The target was the phosphocarrier protein HPr from Actinomycetes, with the sequence: MPERTAVVASKAGLHARPAAVFVKAAAEQPTKVTIRKPDGDPVDAASILSIMTLGVEQGDEVVLSADGDKADQALDALVSLLERDLDE

The starting design was a 93-residue minibinder: SEREMRRLIREYGRLLKNLPAKTPEQKRLKARLKKLFKAFKKAKTGRDQMRFLLKMAKTVLKYLKTVPPEKHGIADAMQSALDQMAFIVLDSQ

A model of the two together, with the target as the first chain:
Amino acid sequence: MPERTAVVASKAGLHARPAAVFVKAAAEQPTKVTIRKPDGDPVDAASILSIMTLGVEQGDEVVLSADGDKADQALDALVSLLERDLDE
Amino acid sequence: SEREMRRLIREYGRLLKNLPAKTPEQKRLKARLKKLFKAFKKAKTGRDQMRFLLKMAKTVLKYLKTVPPEKHGIADAMQSALDQMAFIVLDSQ
């Protein structure tokens, strides 16, 4: 099962507006994506309530996971998004 | 959108009314969900709305632990509605 790590660049982390941007992008992917902290349990990347309870701050590392033929496509898109400052 | 939020509130309320509650724990959780839903509808800021949505979502998760997976249908729909409401709250800020 493919995984990707990303370091969250947004100053607000995955809270408020950056979280909404990320969740919308995750929901648009061709396959389901999960996100977790390195030592945490995975949650649905397309669930805003799950993302906000994860407590991800700027500079935190997260692990994205997906399965299926288009998993690499989905993971690459979301990693690129997380590594941008979404507050701008 | 305000119209979408009103539709989701109506849908969630219908789901909550039909949520089975047979055990004492399920009855307590359903009663808590009703109180939280009332508070959410009265909240005046997006921050307070979000706080109540998070509490509602956590309470639905506790309810899901009391039923086998094949009986999750109504509660799963409630979680989906809560997520959509949360997205609307955040998108409107």

The site was largely helical, combining the nonpolar target residues A16, A20, I48, L49 and M52 with polar ones such as K24, S47 and T53. From binder helix 3, M50 and L54 initially rested against target M52 and L49, while helix 4 presented D83, A86, F87 and L90. All structures and outcomes described here reflect how a prediction model saw the interface, and none was measured in a laboratory.

## Trial 1: D83→L

Binder D83, which hydrogen-bonded to target S47 and the I48 backbone and lay against S47 and L49, was replaced with leucine. The variant was a far poorer predicted binder, and the starting design remained the incumbent. It could not be placed reliably on the target, probably because leucine, although similar in size, cannot accept those hydrogen bonds.

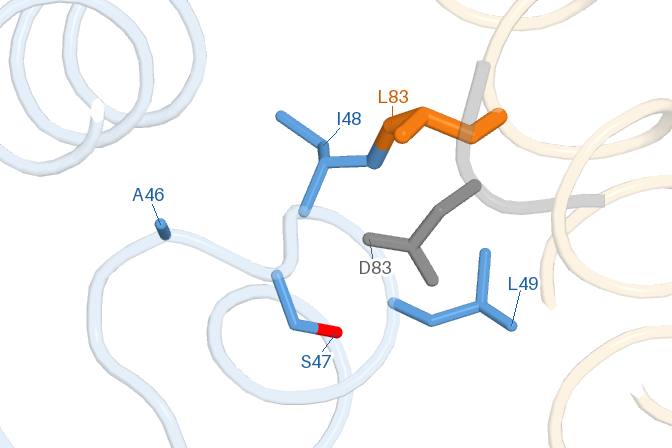
D83→L is shown near target S47, I48 and L49, with the old side chain gray, the new one orange and target residues blue. Each close-up shows one of several predicted models, with close polar atoms joined by dashes; the text goes by what most predictions agree on, which may be fewer bonds.

## Trial 2: L90→F

Phenylalanine replaced binder L90, which touched target A16 and I48. The replacement was predicted to be tolerated, but brought no gain and was not kept. F90 retained only the A16 contact, suggesting that the extra bulk found no useful surface to cover.

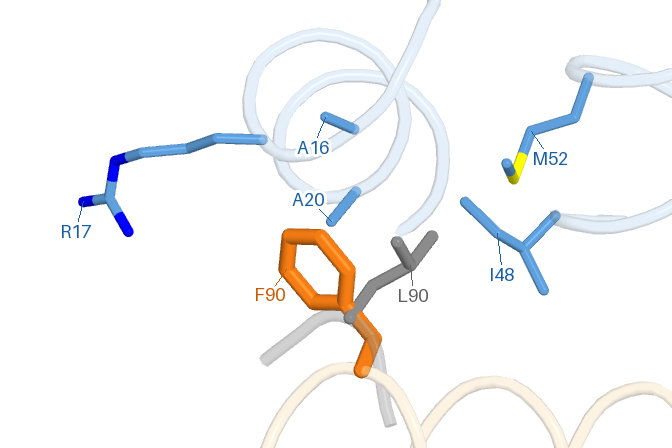
L90→F is shown with target A16, R17, A20, I48 and M52.

## Trial 3: D83→Y

Tyrosine took the place of binder D83, the hydrogen-bond partner of target S47 and the I48 backbone. This design underperformed severely in silico and was discarded. No dependable binding arrangement emerged, and the long aromatic side chain was presumably unable to stand in for a compact carboxylate.

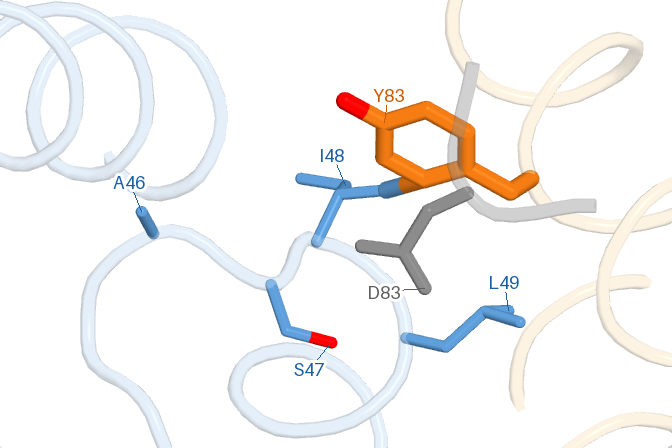
D83→Y appears beside target A46, S47, I48 and L49.

## Trial 4: A86→K

Binder A86, which sat against target L49, was changed to lysine. The replacement was predicted to be highly damaging, so alanine stayed. The binder's position became uncertain, plausibly because a long, charged side chain did not suit a spot where a methyl group had met a leucine.

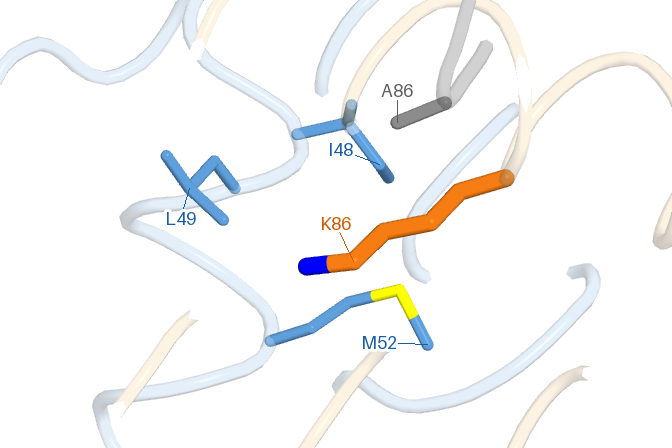
A86→K is drawn with target I48, L49 and M52.

## Trial 5: Q93→Y

The binder's terminal loop residue, Q93, only grazed target R17 and was replaced with tyrosine. Predicted binding was essentially unchanged, and the incumbent stood. Y93 made no persistent contact with the target, consistent with a chain end that contributed little.

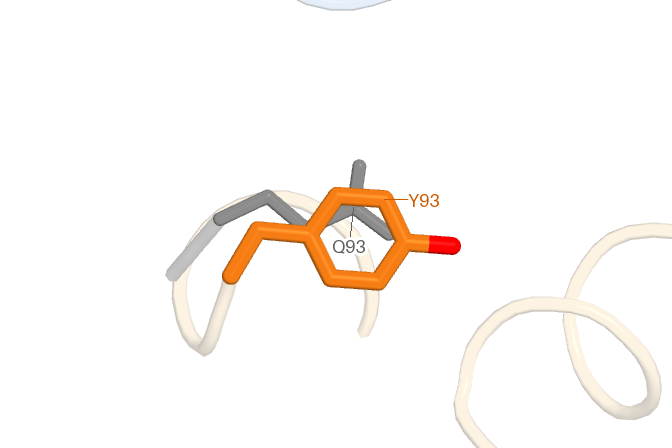
Q93→Y is shown with no target residue near enough to draw.

## Trial 6: D83→K

Lysine reversed the charge of binder D83, which contacted target S47, L49 and the I48 backbone. The result was a much poorer predicted binder and was dropped. No trustworthy complex was obtained, likely because the lysine side chain donates hydrogen bonds where aspartate had accepted them.

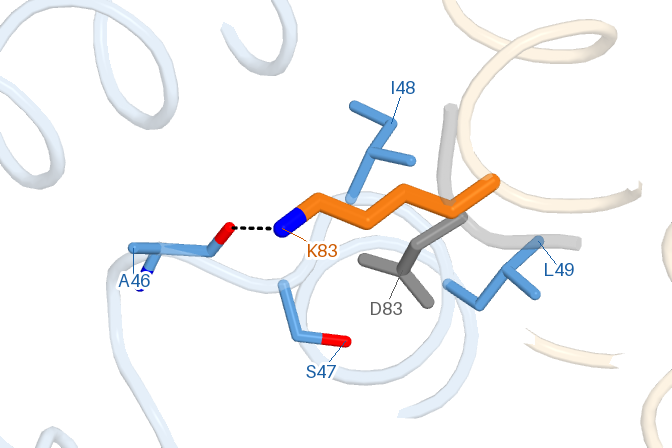
D83→K is seen alongside target A46, S47, I48 and L49.

## Trial 7: L90→I

Binder L90, in contact with target A16 and I48, was exchanged for its isomer isoleucine. The variant outperformed the starting design in silico and became the incumbent. I90 touched the same residues, so the contacts did not explain the gain, although branching closer to the backbone may have given a closer fit.

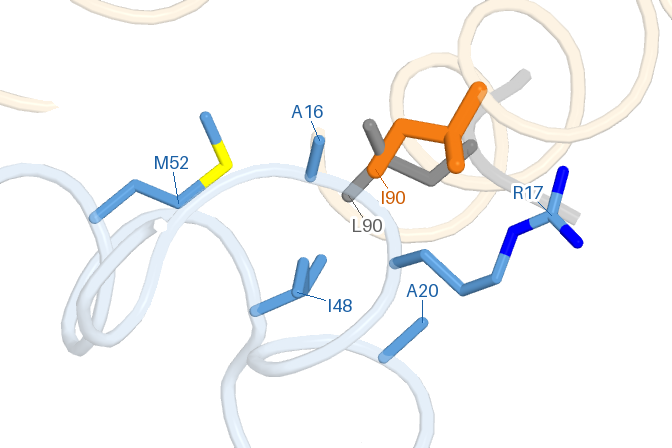
L90→I appears with target A16, R17, A20, I48 and M52.

## Trial 8: L54→N

On helix 3, asparagine replaced binder L54, which leaned on target L49 and M52. This was predicted to be damaging and was not retained. N54 made only marginal contact with target L49 and T53, suggesting that a polar amide covered this nonpolar patch poorly.

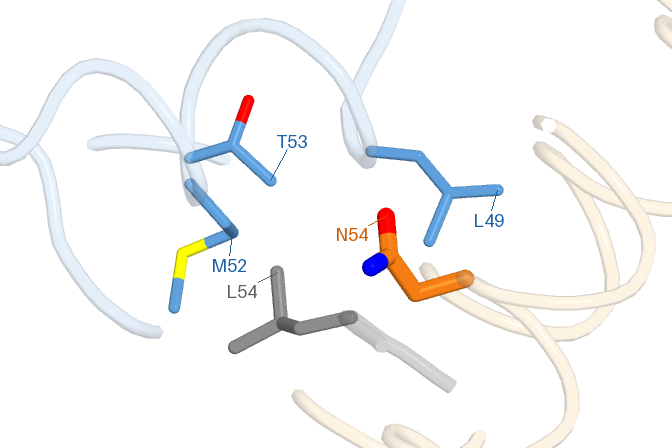
L54→N is shown with target L49, M52 and T53.

## Trial 9: D83→V

Valine replaced binder D83, which in the incumbent lay against target S47 and I48 and hydrogen-bonded to S47 and the L49 backbone. The variant underperformed by a wide margin in silico and was rejected. Its placement on the target was unresolved, again pointing to a need for the carboxylate's hydrogen bonds.

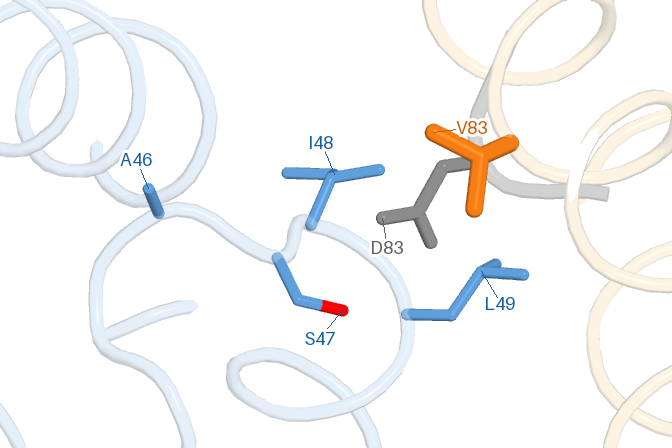
D83→V is drawn beside target A46, S47, I48 and L49.

## Trial 10: F87→M

Binder F87, whose ring met target A20, V23, K24 and I48, was changed to methionine. This gave a better predicted binder, and M87 joined I90 in the incumbent. M87 kept all of those partners except V23. Elsewhere, binder D91 gained a salt bridge with target K24, and binder D83 a hydrogen bond to the target I48 backbone. The slimmer, more flexible side chain may have let helix 4 settle into these polar interactions.

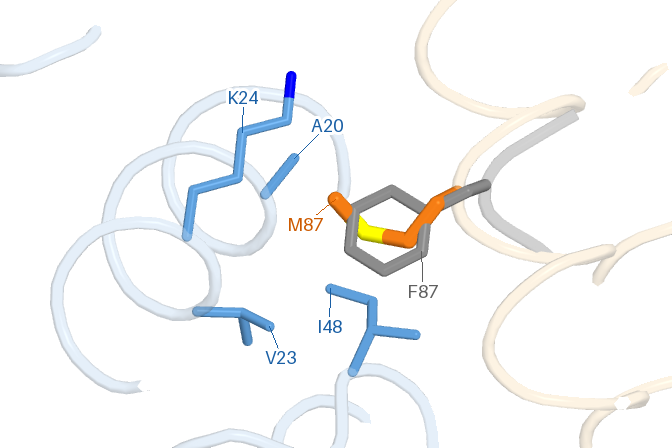
F87→M is shown among target A20, V23, K24 and I48.

## Trial 11: I90→E

Glutamate replaced binder I90, which rested on target A16 and I48. The replacement was predicted to be strongly damaging, and isoleucine was retained. E90 touched target A16, A20 and I48 and hydrogen-bonded to the R17 backbone, while binder D83 lost its packing against target I48. The cost of partly burying a charge probably outweighed the added contacts.

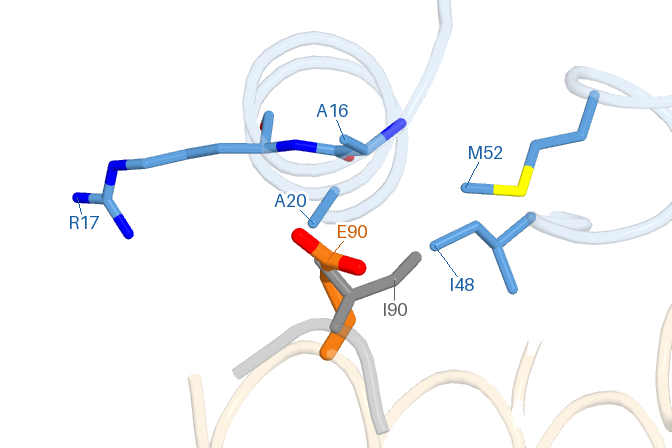
I90→E is seen with target A16, R17, A20, I48 and M52.

## Trial 12: I90→N

Binder I90, still against target A16 and I48, was next changed to asparagine. In silico, the design greatly underperformed the incumbent and was set aside. N90 reached only target I48, against which binder D83 no longer packed. Since asparagine is neutral, the position appeared to need a nonpolar side chain and not merely an uncharged one.

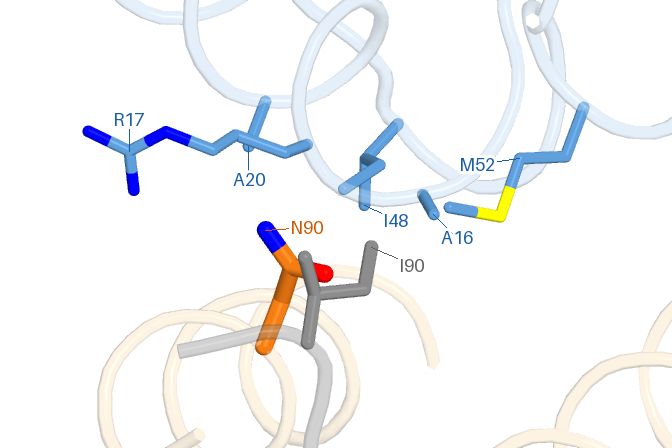
I90→N is drawn near target A16, R17, A20, I48 and M52.

## Trial 13: L8→G

Binder L8, on helix 1 and without lasting target contact, was replaced with glycine. The variant was a comparable predicted binder and was not adopted. G8 likewise did not engage the target. Glycine often destabilizes helices, but any such cost was not apparent in the modelled binding.

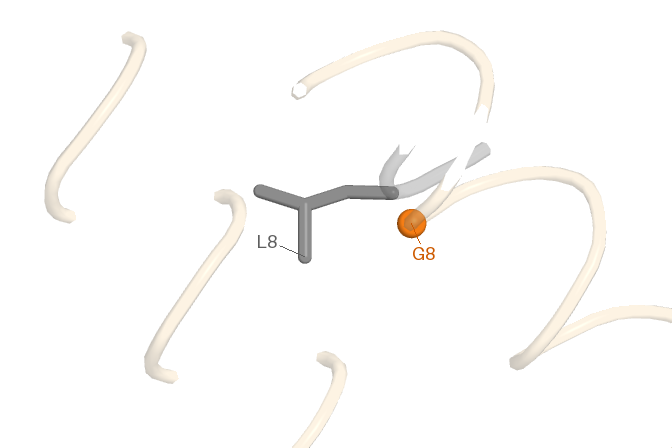
L8→G appears without target residues, none being close enough to draw.

## Trial 14: Q79→M

Methionine replaced binder Q79, a helix 4 residue with no consistent target contact. The replacement was predicted to be advantageous and was carried forward with M87 and I90. M79 only brushed target S47 and S50. It may have helped shelter the neighboring hydrogen bonds of binder D83, but such light contact left the reason uncertain.

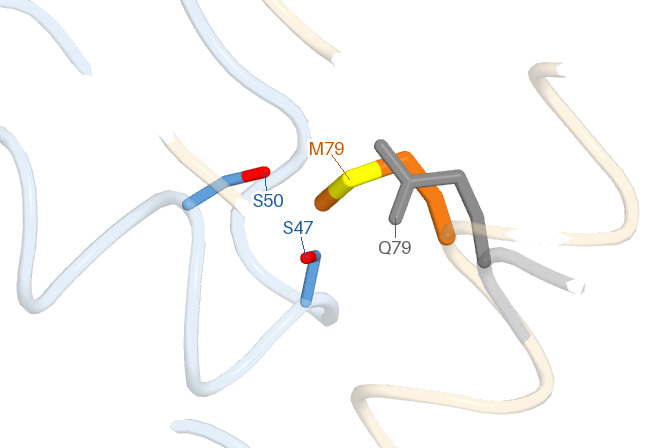
Q79→M is shown with target S47 and S50.

## Trial 15: D83→V

Valine was tried again at binder D83, which now touched target S47 and I48 and hydrogen-bonded to S47 and the backbones of I48 and L49. The result was a far poorer predicted binder, and aspartate stayed. No reliable binding mode was found, suggesting that the intervening replacements could not make up for these bonds.

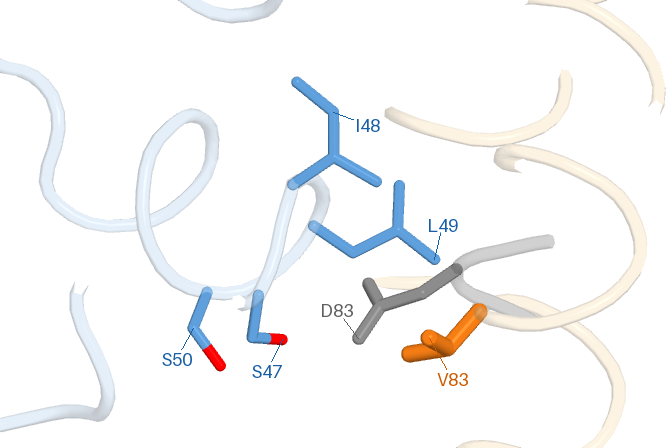
D83→V appears with target S47, I48, L49 and S50.

## Trial 16: L82→I

Binder L82, in glancing contact with target L49, was changed to isoleucine. The replacement was predicted to be severely damaging and was discarded. I82 and binder D83 now lay against target L49, and binder M87 reached target V23. On helix 3, however, binder L53 and A57 lost target L49, and binder L54 lost target M52. The altered branching may have shifted the helices, favoring helix 4 at the expense of helix 3.

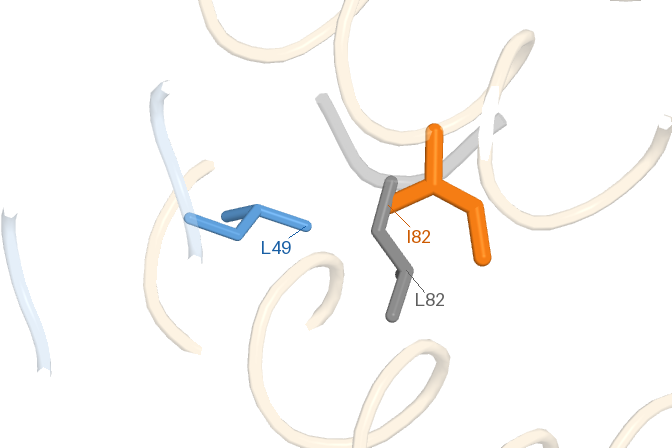
L82→I is drawn next to target L49.

## Trial 17: L54→V

Valine replaced binder L54, which covered target L49 and M52. The variant roughly matched the incumbent in silico, so leucine remained. V54 kept target M52 and traded L49 for T53. Set against the asparagine result, this suggested that nonpolar character mattered more here than exact size.

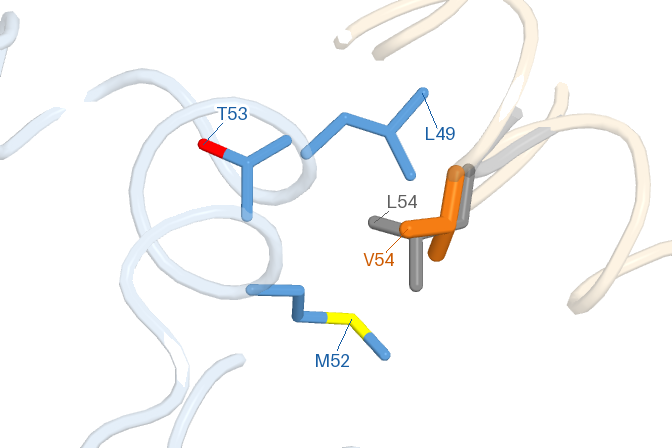
L54→V is seen beside target L49, M52 and T53.

## Trial 18: K58→E

Binder K58, which lay against target T53 from helix 3, was replaced with glutamate. The charge reversal was predicted to be tolerated, without displacing the incumbent. E58 only skimmed T53, implying that neither this contact nor the positive charge mattered much.

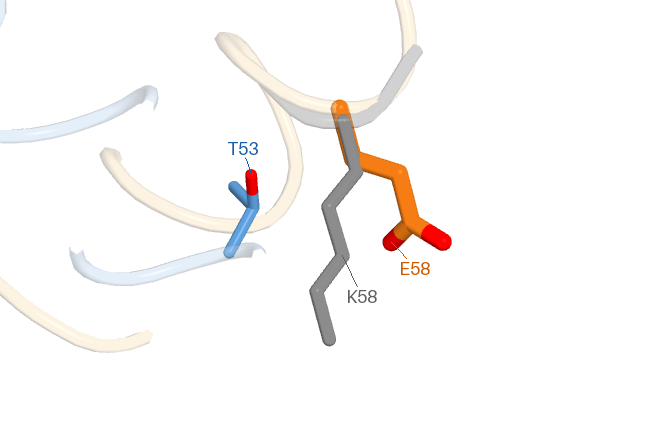
K58→E is shown with target T53.

## The resulting design

The best design carried L90→I, F87→M and Q79→M, had a confidently modelled interface, and was a far better predicted binder than the start. Its sequence was: SEREMRRLIREYGRLLKNLPAKTPEQKRLKARLKKLFKAFKKAKTGRDQMRFLLKMAKTVLKYLKTVPPEKHGIADAMMSALDQMAMIVIDSQ

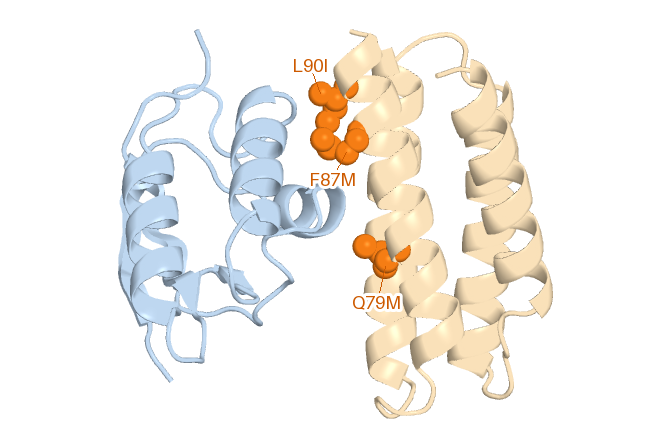
The whole final complex is shown with the target pale blue, the binder pale orange and the side chains that differ from the start as orange spheres.

The predictions favored a polar anchor surrounded by nonpolar packing. The anchor was binder D83, hydrogen-bonded to target S47 and the I48 and L49 backbones, and none of leucine, valine, tyrosine or lysine could replace it. Along helix 4, they favored isoleucine at 90 against target A16 and I48, the small alanine at 86 against target L49, and methionine at 79 on the rim. Methionine was preferred to phenylalanine at 87, facing target A20, K24 and I48, and came with a salt bridge from binder D91 to target K24.

On helix 3, binder M50, L53, L54 and A57 covered target L49 and M52, with either leucine or valine serving at 54. Binder positions 8, 58 and 93 were indifferent to the single replacement tried at each. The predictions argued against removing the aspartate at 83, placing lysine at 86, putting polar side chains at 54 or 90, and using isoleucine at 82, where new helix 4 contacts came with losses on helix 3.